The target is a thioesterase domain-containing protein from Snodgrassella, possibly one domain of it.

Target sequence: MPAQPELFKALFNHYLNLPHCRWLKIYGDCSTNEPVISINWRDELIENTDSGNIHGGVITTLVDMASACSLAALFQQFETTATLDMRIDYLKQPTAHQSIHVRAHCYKHEGQIAFIRSHCFQEDENQPFALGMATFIHTPLSETEKQALQKYLQQEQAK

Starting minibinder: SNWSARVRQYMPFLYILFLYGVEEGYSDEEIARELMSFLRRHGVDVSERDARRMIREFYEKKRN

Computed backbone of the complex, before any changes:
């Protein structure tokens, strides 16, 4: 049974409100199997103003989140995920004062293991400034676990 | 508390299961067993002692 788009949106918003994600002000759309999540440029994200380097962990967080979203949409069922491995290859410096986008795509999956590729880009998706590679474990929820999730998310929406 | 990296990645969902159990009127013992069952199905074994500690931490979070 395919997952409802409203439920995926609610789950995405729940994870965006976790403390380490909330200050990043992440936004995006996890309704497709190649989701794009984004942040706007803010000076507090810059570790070194001369180089334009972003604080460590920002891109990692975006890649991790986009990767999880790609699996949720791909399998169209309620699952949990956990990151087994992740690496990011930086190709060039991002351009100051432009939003940052990460598109993820699960290119292979066998059993509970999924392999995801990500492009980190700004104005031109074909000119990424970084490439991400991740390995995830994913596990379907039981019926009781789905009921718990649905009830929680419905309650969160009423807030 | 010092939870493993794998347990920490499941913490948001474990909390959802905890809230559901409390709302459905389950005892702490029943909730602990549900959390252990979830983790075992996801490849992680925790003791009942650790599951009860997790529940205590969740009660503290719920109160705040």

All structures and outcomes here were computed, so they reflect predictions rather than measured affinities.

Against the starting design, F13N was predicted to make a far poorer binder. F13, on the binder's first helix, had rested against target T80, L141, E145 and L149, and with asparagine there the complex could not be modelled reliably. A small polar amide is probably a poor substitute for a ring among these largely nonpolar contacts. The starting design remained the lead.

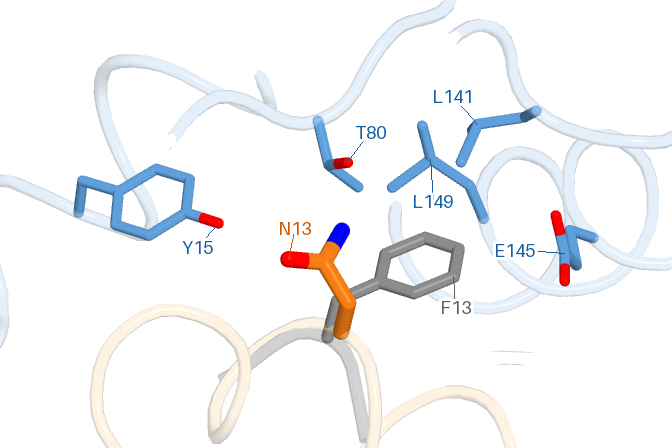
F13N overlaid on the earlier pose near target T80, L141, E145 and L149, with the old side chain gray, the new one orange and target residues blue. Only one of the repeated predictions is pictured each time, with dashes for its possible hydrogen bonds; a bond that most other predictions lack is treated as absent in the text.

Our model estimated that L39F boosted binding, and it became the current lead. Neither side chain at this second-helix position made steady contact with the target. Binder I16 traded target A148 for H14, so the larger ring may have acted indirectly, by adjusting how the binder's helices sat together.

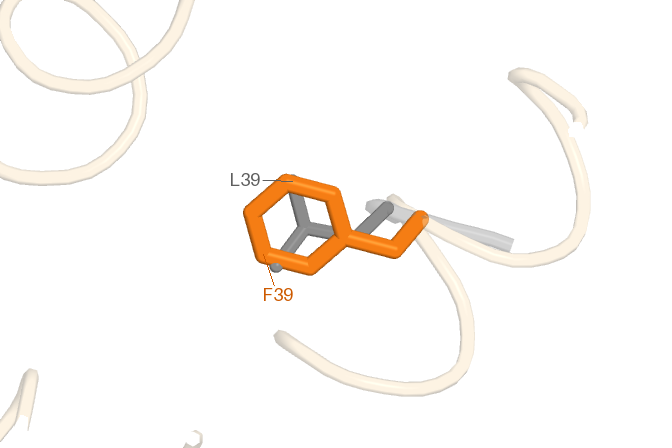
L39F, with no target residue close enough to draw.

Predicted binding strength for the Q9W+F13N+E23Y variant was far lower than for the current lead, and it was dropped. No reliable pose emerged. The changes removed Q9's hydrogen bonds to target T83, the F13 ring, and E23's salt bridge to target K151. F13N had been as damaging alone, so little could be learned about the other two.

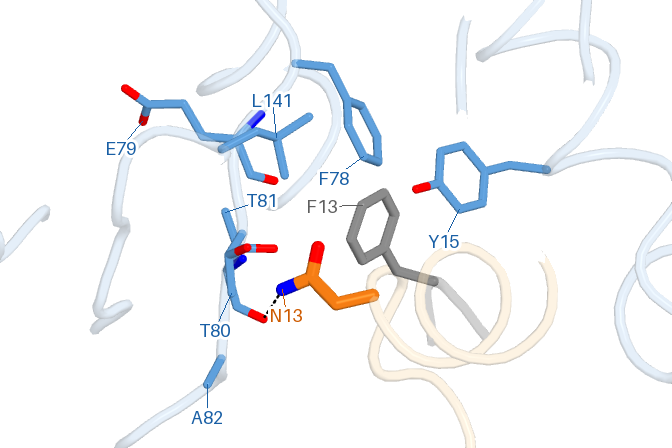
F13N near target F78, T80, A82 and L141.

Y20Q+G21L+I55V vs. the current lead: predicted stronger, and all three were carried forward. On the first helix, Y20 had lain against target T144, Q147, A148 and K151. Q20 kept the latter two, reached Y152 and hydrogen-bonded to Q155. L21 only grazed target T144, while position 55, on the third helix, stayed clear of the target. Elsewhere, binder P12, F13 and R41 gained contacts with target H14, F78 and S142 respectively, while I16 lost target L149 and E23 lost its salt bridge. Replacing glycine may have steadied the helix, but no change could be credited individually.

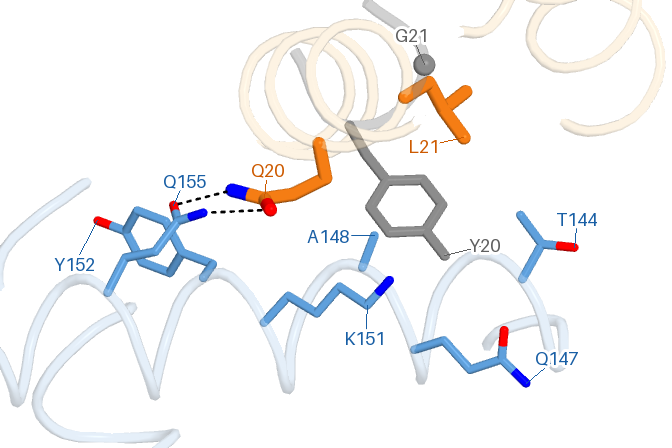
Y20Q and G21L near target T144, A148, K151, Y152 and Q155.

Against the current lead, Q20Y was predicted to leave binding about the same, and Q20 stayed. The restored tyrosine gave up target Y152 and Q155, returned to T144 and hydrogen-bonded to Q147. Binder E23 recovered its salt bridge, while Q9 and P12 each lost a hydrogen bond. Either residue apparently suited this partly polar target helix, suggesting that the preceding gain owed more to G21L, I55V or both.

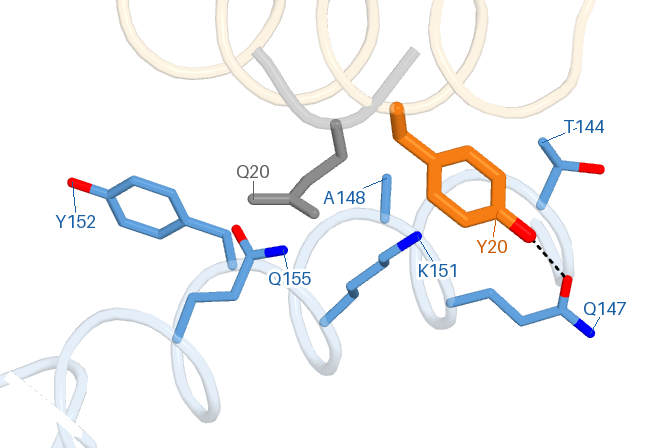
Q20Y beside target Q147, A148, K151, Y152 and Q155.

Our model estimated that F13A sharply diminished binding, and it was discarded. The ring had been touching target F78, T80, L141, E145 and L149, and with only a methyl group left, no dependable pose was found. Being nonpolar was evidently not enough here without the bulk to reach those residues.

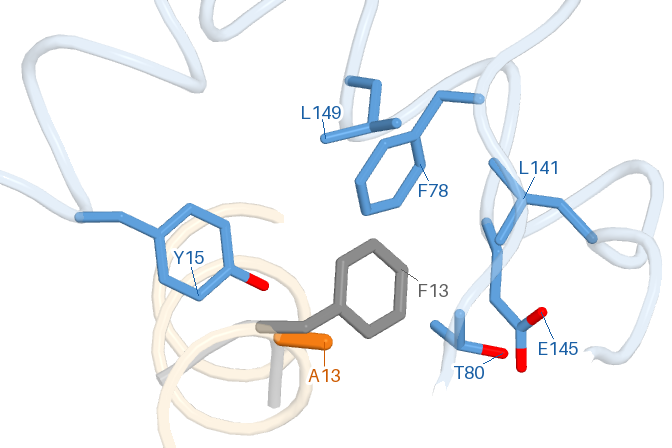
F13A overlaid on the earlier pose near target F78, T80, L141 and L149.

Predicted binding strength for the P12D+H42R variant was higher than for the current lead, which it replaced. At the end of the second helix, R42 kept the histidine's hydrogen bond to target T80 and its contact with T139. It also packed against T80 and formed a salt bridge with target E145, a natural partner for a long, positive side chain. D12 kept the proline's contact with target L18 but lost H14 and Y15, and binder I16 regained target L149. The salt bridge or the removal of a helical proline could have helped, but they were not tested apart.

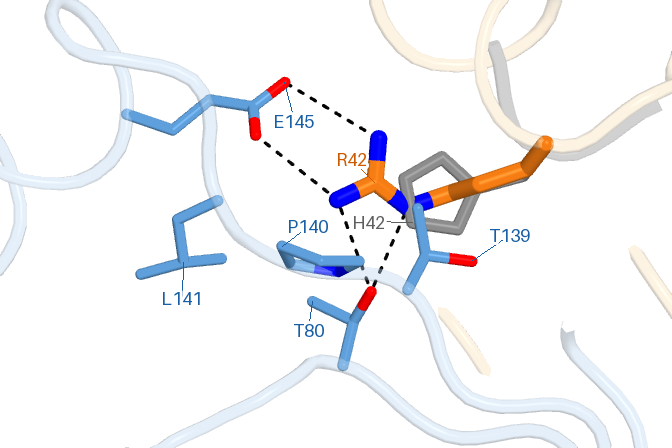
H42R near target T80, T139 and E145.

F13I vs. the current lead: predicted weaker, so F13 was retained. Isoleucine still reached target F78, T80 and L149 but missed L141 and E145, and binder F38 lost target T80. A sizeable hydrophobic side chain seemed able to hold the pose, unlike alanine or asparagine, though it covered less of the site than the flat ring.

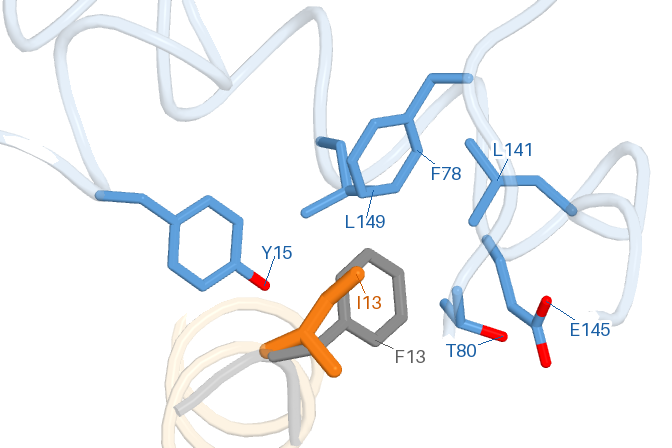
F13I among target F78, T80, L141, E145 and L149.

Against the current lead, Q9V+I16M+E23L was predicted to give a poorer binder, and it was set aside. V9 still touched target A82 but could not make glutamine's hydrogen bond to the T83 backbone. M16 met the same target residues as isoleucine: H14, L149 and Y152. L23 merely brushed target Q155, to which glutamate had hydrogen-bonded. Binder Q20 also lost its bond to Q155, and R42 traded its salt bridge for hydrogen bonds to the target backbone. The lost polar pairings were a plausible cost, though no single change could be blamed.

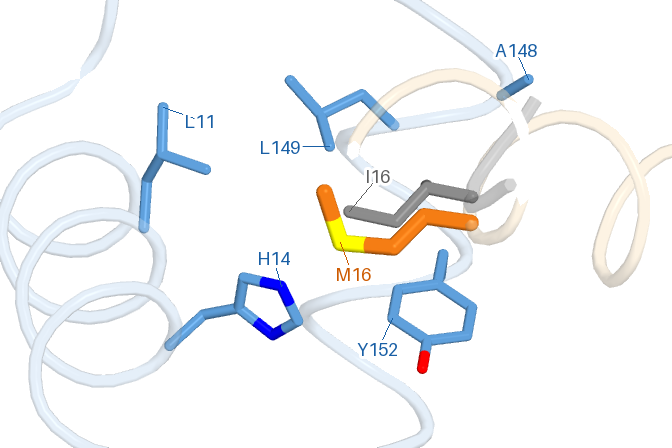
I16M near target H14, L149 and Y152.

Our model estimated that Y10W did not appreciably change binding, and Y10 stayed. The tyrosine, on the first helix, lay against T80 and A82 of a target strand. Tryptophan kept A82 and exchanged the T80 contact for a hydrogen bond to the T81 backbone, apparently an even trade.

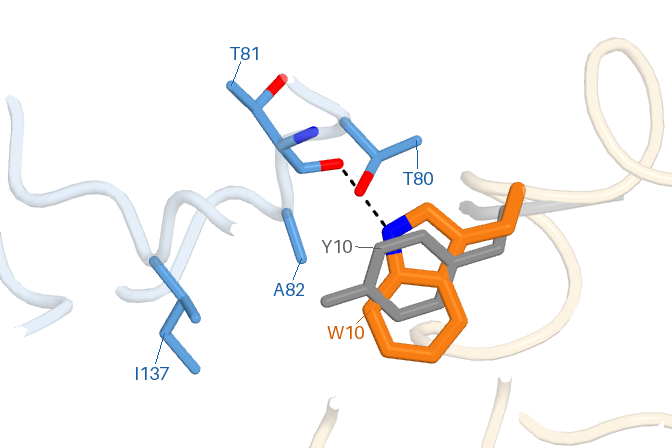
Y10W beside target T80, T81 and A82.

Predicted binding strength for the R41H variant was far lower than for the current lead, and it was not kept. From the second helix, R41 had hydrogen-bonded to the backbone of target P140, packed against S142 and formed a salt bridge with E145. The variant was modelled in a different pose, with H41 near target L18, D64 and T83. Histidine is shorter and mostly uncharged, so it probably could not maintain arginine's network.

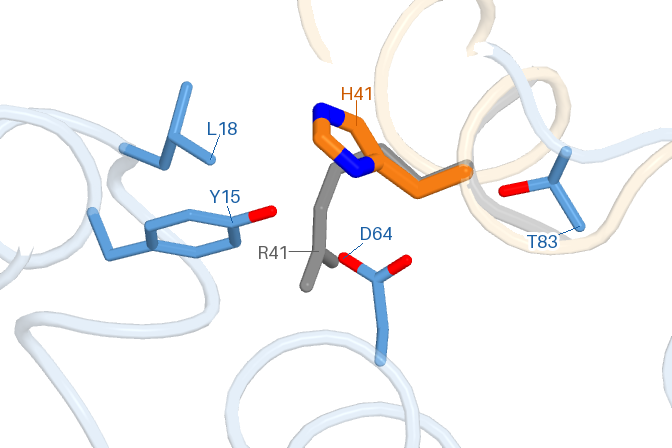
R41H near target L18, D64 and T83, with the old binder overlaid on the new pose.

Q9M+D12G vs. the current lead: predicted weaker, and neither was adopted. M9 still lay against target A82 and T83 but, like valine, lacked the hydrogen bond to the T83 backbone. G12 gave up target L18, and binder I16 lost target L149. The missing bond, a more flexible helix or both may have been responsible.

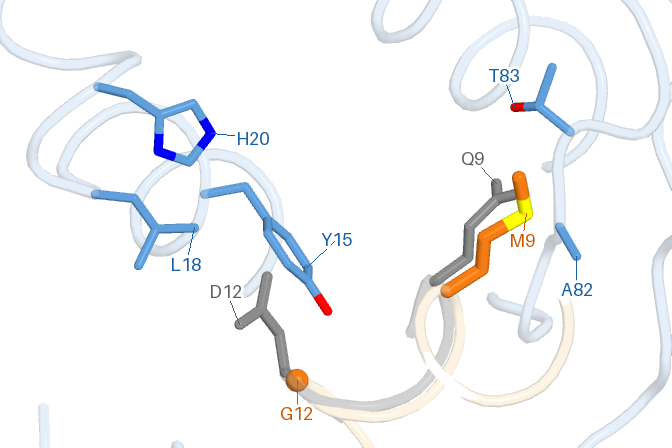
Q9M and D12G near target L18, A82 and T83.

Against the current lead, E24Y+R41S was predicted to yield a far poorer binder, and the lead stood. The pose differed here too. E24, late in the first helix, had only skimmed target K151, whereas Y24 lay against target Y15, L18 and H20. S41 made no lasting contact. Losing arginine's hold on target P140 and E145 could explain this, as with R41H, although the tyrosine may have contributed.

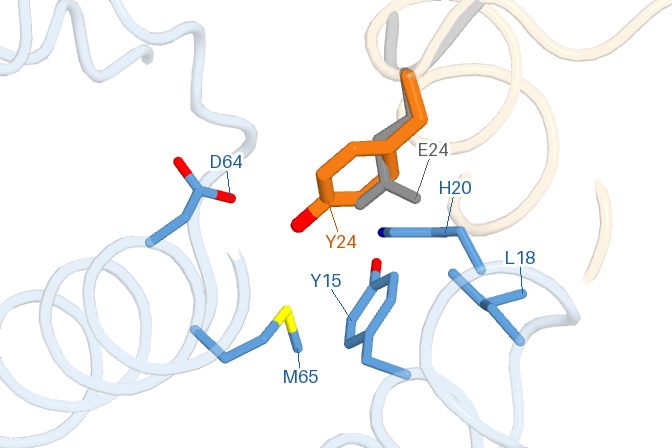
E24Y near target Y15, L18 and H20, with the old binder overlaid on the new pose.

Our model estimated that E34Y greatly diminished binding, so it was left out. E34, on the second helix, had hardly reached target T144, while tyrosine packed against and hydrogen-bonded to target E145. These added contacts did not explain the large drop.

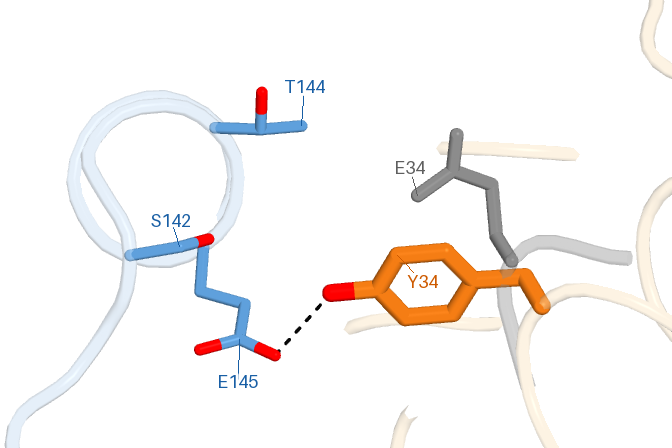
E34Y near target S142, T144 and E145.

Predicted binding strength for the D12E+L21S+R41L variant was far lower than for the current lead, and it was dropped. The binder could not be placed reliably. D12 had touched target L18 and L21 had grazed target T144, but the likeliest cause was at position 41, where leucine offered neither the charge nor the hydrogen bonding of arginine. The other changes may have added to the loss.

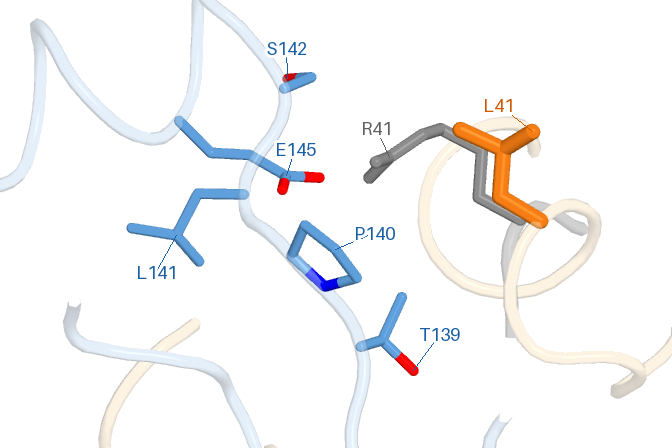
R41L overlaid on the earlier pose near target P140, S142 and E145.

L17F+R42Q vs. the current lead: predicted about equivalent, and the lead was retained. On the first helix, F17 added target T144 and A148 to leucine's contact with E145. Q42 lost the salt bridge but hydrogen-bonded to both target T80 and T139. Binder R6 picked up target L84 and I137, while F13 lost target F78. Either the charge at position 42 was dispensable or the added contacts made up for it.

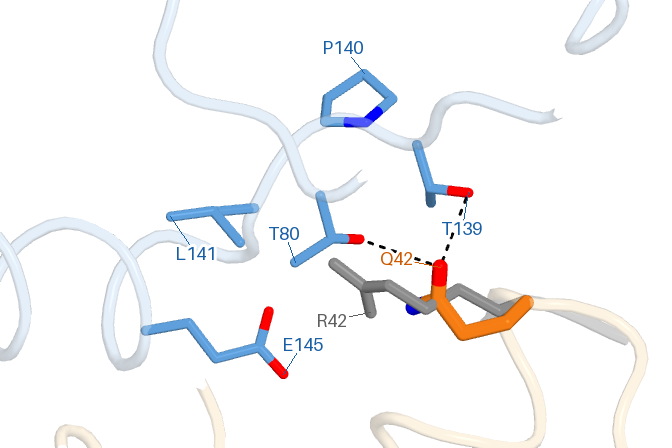
R42Q near target T80, T139 and E145.

Against the current lead, E34V+R41E was predicted to make a poorer binder, and it was not adopted. V34 lost the faint contact with target T144. E41 only brushed target Q112 and T139, with arginine's links to P140, S142 and E145 all gone. Binder F13, I16 and Q20 also lost contacts, though R42 gained hydrogen bonds to the target backbone. An acid near target E145 was probably unfavorable, yet the decline was smaller than for the other variants at position 41, which the contacts did not explain.

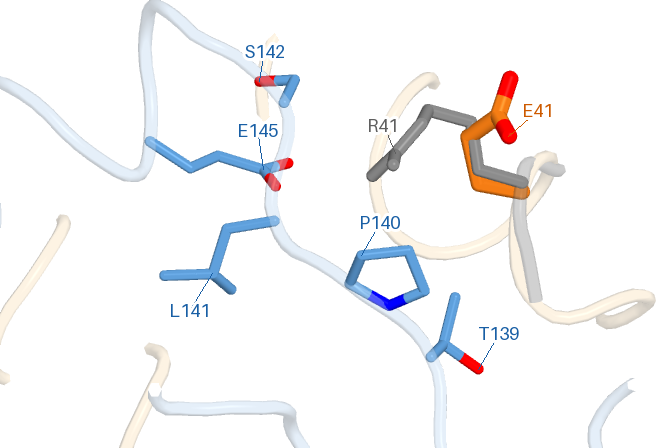
R41E near target T139, P140, S142 and E145.

The best design overall carried P12D+Y20Q+G21L+L39F+H42R+I55V. It was predicted to bind far better than the start, with a confidently modelled interface.

Final sequence: SNWSARVRQYMDFLYILFLQLVEEGYSDEEIARELMSFFRRRGVDVSERDARRMVREFYEKKRN

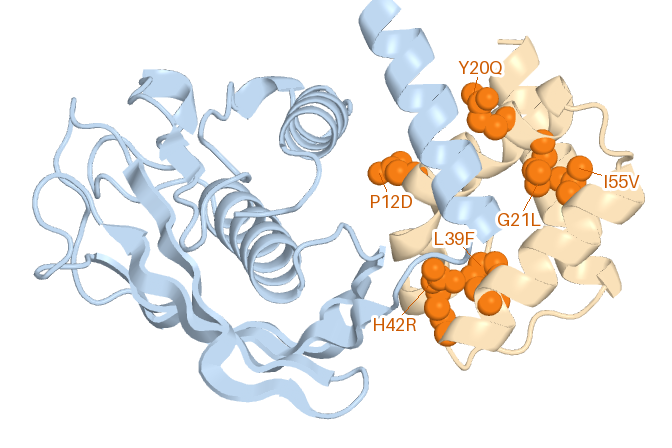
The final complex, with the target pale blue, the binder pale orange and side chains that differ from the start as orange spheres.

For this target, the predictions favor an interface built around binder positions 13 and 41. Position 13 did best with phenylalanine, spanning target F78, T80, L141, E145 and L149. Position 41 did best with arginine, linking the target's P140 backbone to E145. Smaller or polar residues at 13, and any of the tested replacements at 41, are best avoided.

Around these, the predictions favor glutamine at binder position 9 for the target T83 backbone, although it was only replaced alongside other changes. They also favor a hydrogen-bonding residue at 42 for target T80, with arginine adding a salt bridge. Tyrosine and tryptophan served equally at 10, as did glutamine and tyrosine at 20. Hydrophobic I16, L17 and F38 completed the packing, and E23 supplied a hydrogen bond to target Q155. F39 is worth keeping despite having no steady target contact, as are L21 and V55 together, while tyrosine at 34 is best avoided despite the contacts it added.